Designing a nanobody against an arsenate reductase family protein

The target is a protein of the arsenate reductase family, from Gammaproteobacteria.

Target sequence: MANTSTPPVLYGIKNCDTVKKARKWLDANNIEYVFHDFRSDGLHANQLKKWFSQADITTVVNKRSTTWKQLDHADQQALEAGHGQAIIMANPTLIKRPVLELNGEVTFGFKPEHYQTIFDQ

Starting nanobody sequence: EVQLLESGGGEVQPGGSLRLSCAASGFTLSDYYMSWYRQAPGKQREWVSTILFIGSTGYAESVKGRFTISRDNAKNTLYLQMSSLRAEDTAVYYCARDDRNYDGLRFYRTLDVWGQGTLVTVKP

The two are predicted to dock like this:
Amino acid sequence: MANTSTPPVLYGIKNCDTVKKARKWLDANNIEYVFHDFRSDGLHANQLKKWFSQADITTVVNKRSTTWKQLDHADQQALEAGHGQAIIMANPTLIKRPVLELNGEVTFGFKPEHYQTIFDQ
Amino acid sequence: EVQLLESGGGEVQPGGSLRLSCAASGFTLSDYYMSWYRQAPGKQREWVSTILFIGSTGYAESVKGRFTISRDNAKNTLYLQMSSLRAEDTAVYYCARDDRNYDGLRFYRTLDVWGQGTLVTVKP
């Protein structure tokens, strides 16, 4: 604890409005971070495994997305039952964006008041 | 056995360049976030740079534009290319692994493996 902090890591899609808002908030608060664009660079399976160790797959998925609406019924049911990691790997735009990794915890989505609470800790 | 071994440190004049290497053994380097940290005499260890396991990079503001993190997956080796070096860059530089393979309930262990460090001295 006494000697080292790690930078936050922010995942998303660079042109997504919510991701832009999160990055603007981090910049305005002078927070150094690493950014990863899902669209350019994809996802690693170990990444999803770690995220799902902290969050239910059904809370990670953005059901308002065009990607969700285009899935067949069987895939939607698998995701709602918590069995859809492979489906998310093939369709990363299903993920609620942005994803913030900080201090071993993962947060999905962006609200300024929530980020303020996280970074005040 | 998992090990990291830094090399490439030394003395350099202001404005000079060095390339640090960090040889990894016992694991596949590209499966992990990998970072460089540094510690100047009498100061706390500070973050320098991170490469994510699929290639995105980030840098501390104090080194942005002067340092480049990279890796060679065939050699399982992490690099830090340092240029435009300044006296305030004098420090012991460490590479570190950020553990993503965790026991399934918590994602909070970050820097679980460290090298021994390599000294960079930028002469006044």

All structures and binding outcomes described here are computer predictions, not measurements.

Does changing the nanobody's glycine 58 to aspartate, leucine 105 to isoleucine and phenylalanine 107 to leucine help or hurt? It hurts predicted binding badly. In the starting design, Phe107 in the CDR3 loop rests against the target's Lys50 and Gly104, while Gly58 and Leu105 only graze the target's Val34 and Ser53, respectively. With the substitutions, the nanobody cannot be placed reliably on the target. Because they come together, none can be blamed alone, and the starting sequence remains the working design.

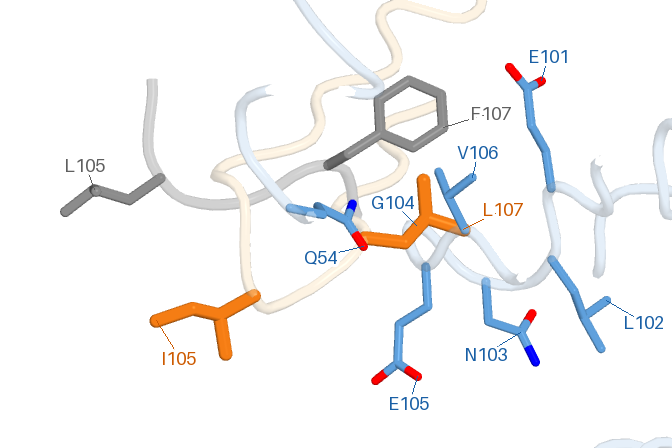
Leucine 105 to isoleucine and phenylalanine 107 to leucine, overlaid on the earlier pose, with old side chains in gray, new ones in orange and target residues, including Gln54, Gly104 and Val106, in blue. The close-ups each come from a single predicted structure, whose polar contacts are dashed; the text follows the consensus of the predictions, so the two can differ.

Does predicted binding rise after changing only the nanobody's phenylalanine 107 to tyrosine? No, it falls steeply. Tyrosine keeps the ring that lies against the target's Lys50 and Gly104 and adds just a hydroxyl, yet no dependable complex emerges. The hydroxyl may lack room or a hydrogen-bond partner there, and Phe107 stays.

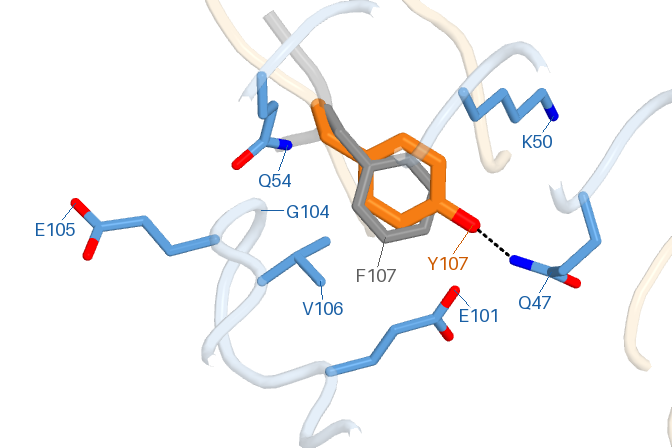
Phenylalanine 107 to tyrosine, with target residues including Lys50, Glu101 and Gly104.

What is the expected effect of changing the nanobody's phenylalanine 53 to valine? It is expected to diminish binding greatly. Phe53, in the CDR2 loop, leans on the target's His44 and Gln47, and the valine design has no clear way of docking. A short, branched side chain probably cannot cover the surface that the flat ring reaches, so the substitution is dropped.

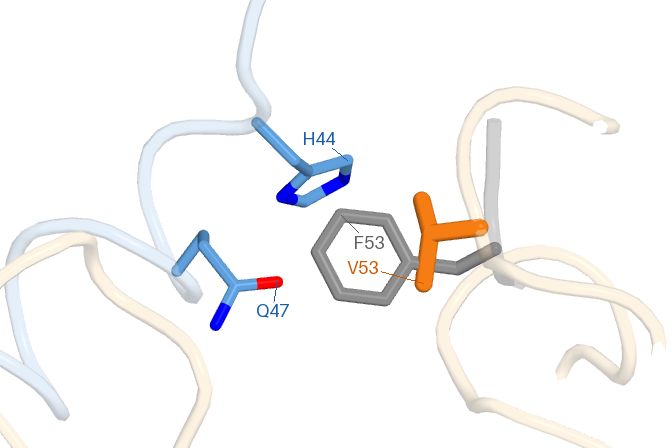
Phenylalanine 53 to valine, overlaid on the earlier pose beside the target's His44 and Gln47.

Does changing the nanobody's tyrosine 33 to leucine help or hurt? It is predicted to hurt severely. This CDR1 tyrosine sits against the target's Val9 and forms hydrogen bonds with its Tyr11, Gln47 and Glu101. Leucine is hydrophobic, but its side chain cannot form hydrogen bonds, which may be why the design has no convincing fit. The working design keeps Tyr33.

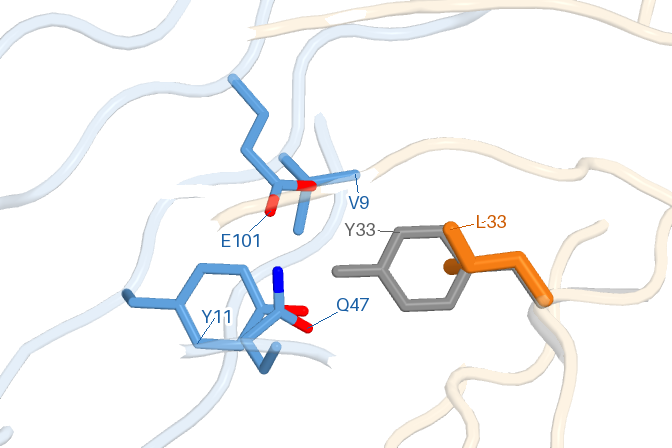
Tyrosine 33 to leucine, overlaid on the earlier pose among the target's Val9, Tyr11, Gln47 and Glu101.

Does computed binding rise after changing the nanobody's arginine 109 to aspartate? Yes, it rises. Neither side chain holds a lasting contact with the target from this CDR3 position, so the contacts do not explain the gain. Reversing the charge might influence how the loop arranges itself, though that is conjecture. Asp109 enters the working design.

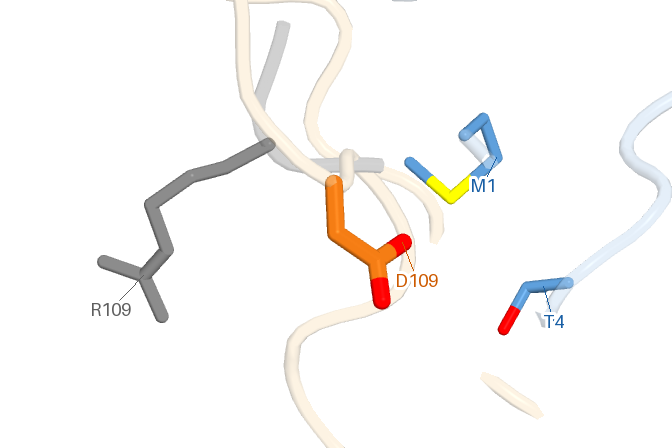
Arginine 109 to aspartate, with the earlier nanobody overlaid on the new pose and the target's Met1 and Thr4 shown.

What should be expected from changing the nanobody's leucine 52 to serine? Predicted binding is greatly diminished. Leu52 in CDR2 nestles against Val9, Val34 and His36 on the target's strands, whereas the serine design cannot be positioned with any certainty. Small, polar serine probably leaves this largely hydrophobic patch poorly covered, and Leu52 is retained.

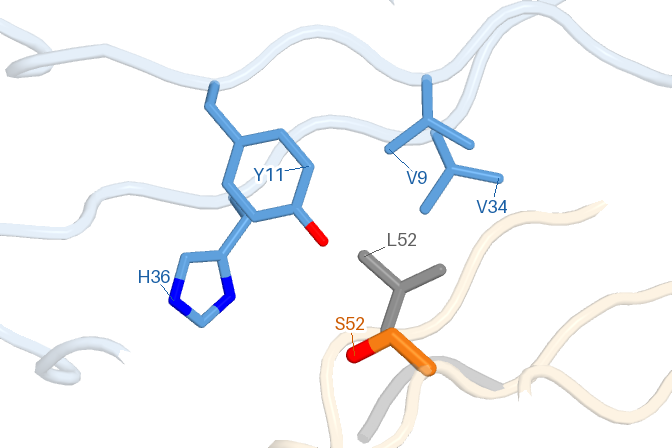
Leucine 52 to serine, overlaid on the earlier pose with the target's Val9, Tyr11, Val34 and His36.

Does changing the nanobody's phenylalanine 53 to tyrosine help or hurt? It helps predicted binding. Tyr53 lies against the target's His44 and Gln47 just as phenylalanine does. Taken with the valine result, this suggests that the site favors an aromatic ring and has room for a hydroxyl.

The contacts that change are in CDR3. The nanobody's Tyr102 gains a hydrogen bond to the target's Gln47, and its Leu105 gains contact with the target's Ala55 and a backbone-to-backbone hydrogen bond with the target's Val106. Meanwhile, the nanobody's Arg100 loses a hydrogen bond to the backbone of the target's Pro7. The benefit may therefore be indirect, arising from a better seated CDR3. Tyr53 joins Asp109 in the working design.

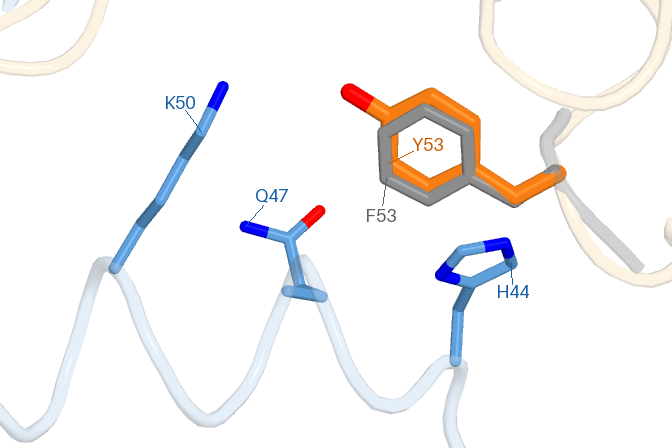
Phenylalanine 53 to tyrosine, with the target's His44, Gln47 and Lys50.

Does modelled binding rise after changing the nanobody's glycine 58 to tyrosine? No, it falls sharply. Gly58 in CDR2 only brushes the target's Tyr33 and Val34, but with tyrosine in its place no trustworthy arrangement of the complex appears. There may be too little space for a large ring, or the backbone may need the flexibility of glycine. The working design is unchanged.

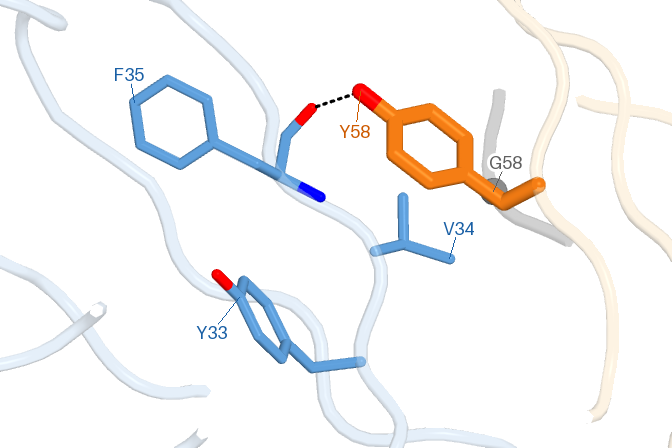
Glycine 58 to tyrosine, with the target's Tyr33, Val34 and Phe35.

What is the expected effect of changing the nanobody's isoleucine 54 to methionine, arginine 100 to tryptophan and phenylalanine 107 to tyrosine? The combination is expected to diminish binding greatly. Met54 keeps isoleucine's contacts with the target's His36 and His44 but loses Leu43. Trp100 gives up arginine's salt bridge to the target's Glu101, instead lying against the target's Lys50, Glu101, Gly104 and Val106 and hydrogen bonding to Lys50 through its own backbone.

In the working design, Phe107 lies along the target's Glu101, Leu102, Gly104, Glu105 and Val106 and shares a backbone hydrogen bond with that glycine, whereas Tyr107 has no persistent contact. The nanobody's Tyr102 also loses its hydrogen bonds to the target's Gln47 and Glu101 and its packing against the latter, although Tyr53 picks up the target's Asn46. The new packing apparently cannot make up for the disturbed CDR3. This design does not separate the substitutions' effects, and it is set aside.

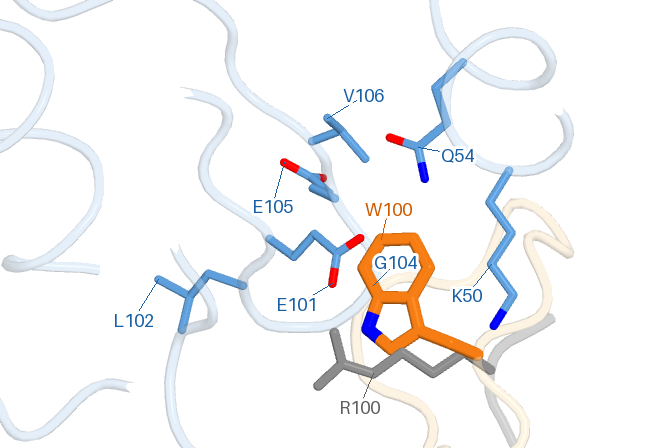
Arginine 100 to tryptophan, with target residues including Lys50, Glu101, Gly104 and Val106.

Does changing the nanobody's glycine 58 to glutamate, arginine 100 to serine and leucine 105 to isoleucine help or hurt? It hurts predicted binding heavily, leaving no well-defined complex. Serine cannot reproduce the salt bridge from Arg100 to the target's Glu101. Isoleucine branches closer to the backbone than Leu105, which fits against the target's Ala55, Val106 and Phe108 and bonds to the backbone of Val106. Glutamate adds bulk and charge where Gly58 skims the target's Tyr33 and Val34. Any of these could contribute, and none is kept.

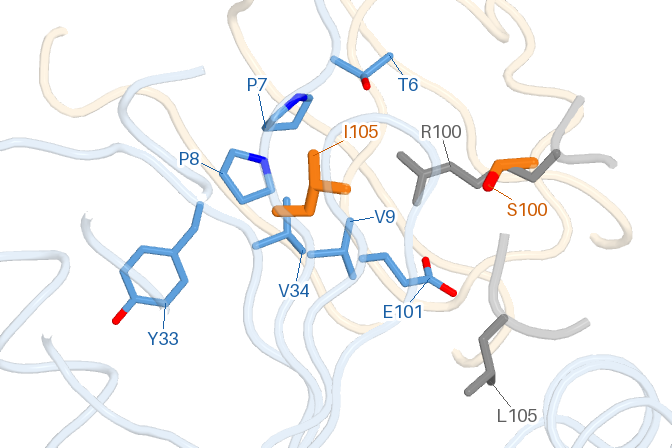
Leucine 105 to isoleucine and arginine 100 to serine, overlaid on the earlier pose with target residues including Pro7, Val9 and Glu101.

Does predicted binding rise after changing only the nanobody's arginine 100 to tyrosine? No, it drops a long way, and the nanobody's placement becomes uncertain. Tyrosine has no positive charge to pair with the target's Glu101. Neither do tryptophan and serine in the earlier combinations, which supports the inference that the salt bridge matters. Arg100 stays.

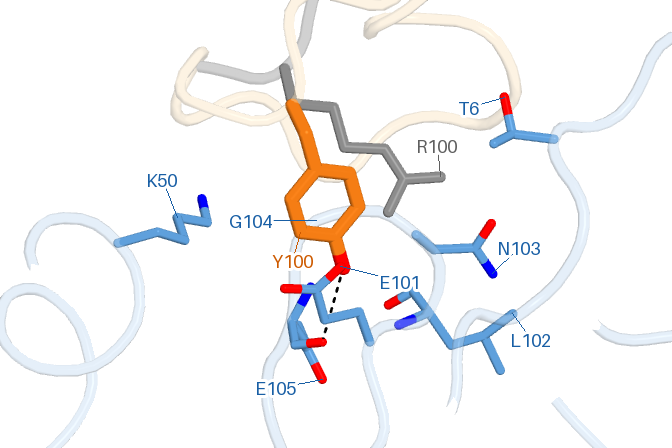
Arginine 100 to tyrosine, with target residues including Thr6, Lys50 and Glu101.

What should be expected from changing the nanobody's isoleucine 54 to methionine, serine 56 to alanine and threonine 57 to serine? Together they are expected to enhance binding. Met54 keeps the contacts with the target's His36, Leu43 and His44 and also reaches Gly42, perhaps because its longer, flexible chain follows that loop more closely. Ala56 gives up serine's hydrogen bonds to the target's His36 and Asp41 but sits against both residues.

Position 57 stays marginal, with threonine grazing the target's Val34 and Phe35 and serine only Val34. Elsewhere, the nanobody's Asp109 loses a contact with the target's Thr6 that it has in the preceding working design. No substitution can take the credit alone, and all three are carried forward.

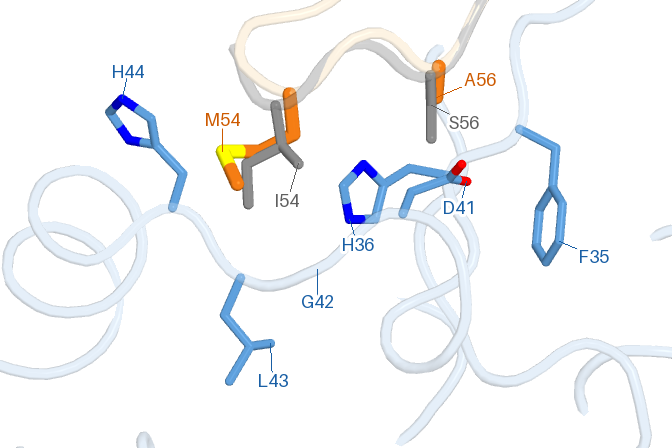
Isoleucine 54 to methionine and serine 56 to alanine, with target residues including His36, Asp41, Gly42, Leu43 and His44.

Does changing the nanobody's arginine 106 to lysine help or hurt? Neither, as predicted binding is about the same. Both side chains form a salt bridge from CDR3 to the target's Glu105, which suggests that the positive charge counts for more than the group carrying it. The working design keeps Arg106.

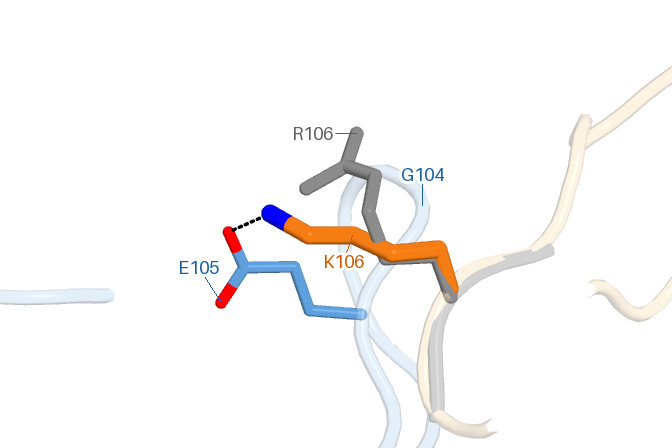
Arginine 106 to lysine, with the target's Gly104 and Glu105.

Does computed binding rise after changing the nanobody's serine 57 to leucine? No, it stays roughly flat. Serine makes only glancing contact with the target's Val34, and the larger leucine does no more than brush Val34 and Phe35. The side chain seems to contribute little to the interface, and Ser57 remains.

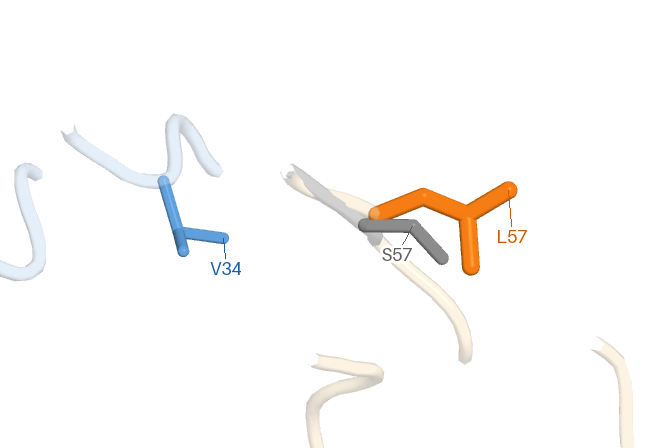
Serine 57 to leucine, with the target's Val34.

What is the expected effect of changing the nanobody's aspartate 98 to glycine? It is expected to diminish binding greatly. Asp98, at the base of CDR3, scarcely meets the target's Thr6, and glycine makes no lasting contact, so the local change explains little.

Farther away, the nanobody's Tyr33 loses contact with the target's Val9, and the target's Gln47 loses both its packing with Tyr53 and its hydrogen bond with Tyr102. New contacts form from the nanobody's Tyr102, Phe107 and Asp109 to the target's Asn46, Gln54 and Asn103, respectively. Asp98 may support a loop shape that flexible glycine cannot hold, and it is retained.

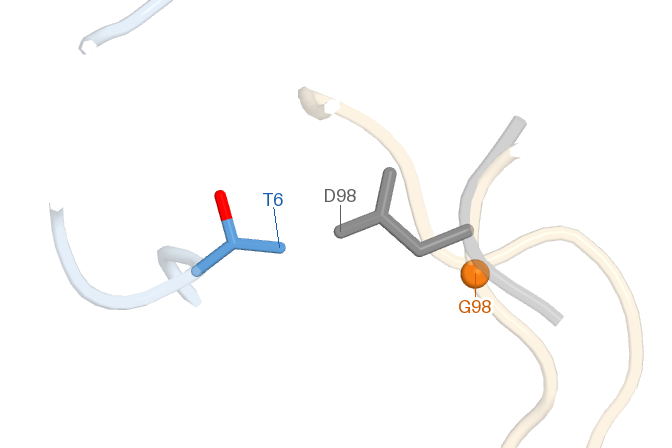
Aspartate 98 to glycine, with the target's Thr6.

The best design overall carries phenylalanine 53 to tyrosine, isoleucine 54 to methionine, serine 56 to alanine, threonine 57 to serine and arginine 109 to aspartate. It is predicted to bind far better than the starting nanobody, and its interface is modelled with confidence.

Final nanobody sequence: EVQLLESGGGEVQPGGSLRLSCAASGFTLSDYYMSWYRQAPGKQREWVSTILYMGASGYAESVKGRFTISRDNAKNTLYLQMSSLRAEDTAVYYCARDDRNYDGLRFYDTLDVWGQGTLVTVKP

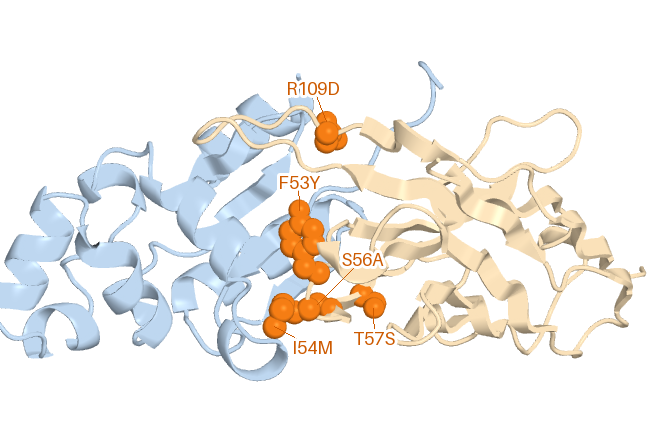
The whole final complex, with the target in pale blue, the nanobody in pale orange and the side chains that differ from the start as orange spheres.

What, then, does this target want from a binder? In CDR1 and CDR2, the predictions favor a tyrosine at 33 to hydrogen bond with the target's Tyr11, Gln47 and Glu101, and a hydrophobic leucine at 52 over the target's Val9 and Val34. They also favor an aromatic ring at 53, preferably tyrosine, against the target's His44 and Gln47. Met54, Ala56 and Ser57 are favored as a set, though leucine serves about equally at 57.

In CDR3, the predictions favor arginine at 100 facing the target's Glu101, either arginine or lysine at 106 facing its Glu105, and phenylalanine at 107. Aspartate is preferred to glycine at 98 and to arginine at 109, despite little direct contact. The nanobody's Tyr102 and Leu105 also carry the modelled interface, as do the framework's Tyr37, Trp47 and Trp114, but none of these is tested on its own.

The predictions argue against small side chains at nanobody positions 52 and 53, leucine at 33, removing the charge at 100 and adding a hydroxyl at 107. They also favor keeping Gly58 and Asp98: both hardly touch the target, yet every design that replaces either is predicted to bind far worse.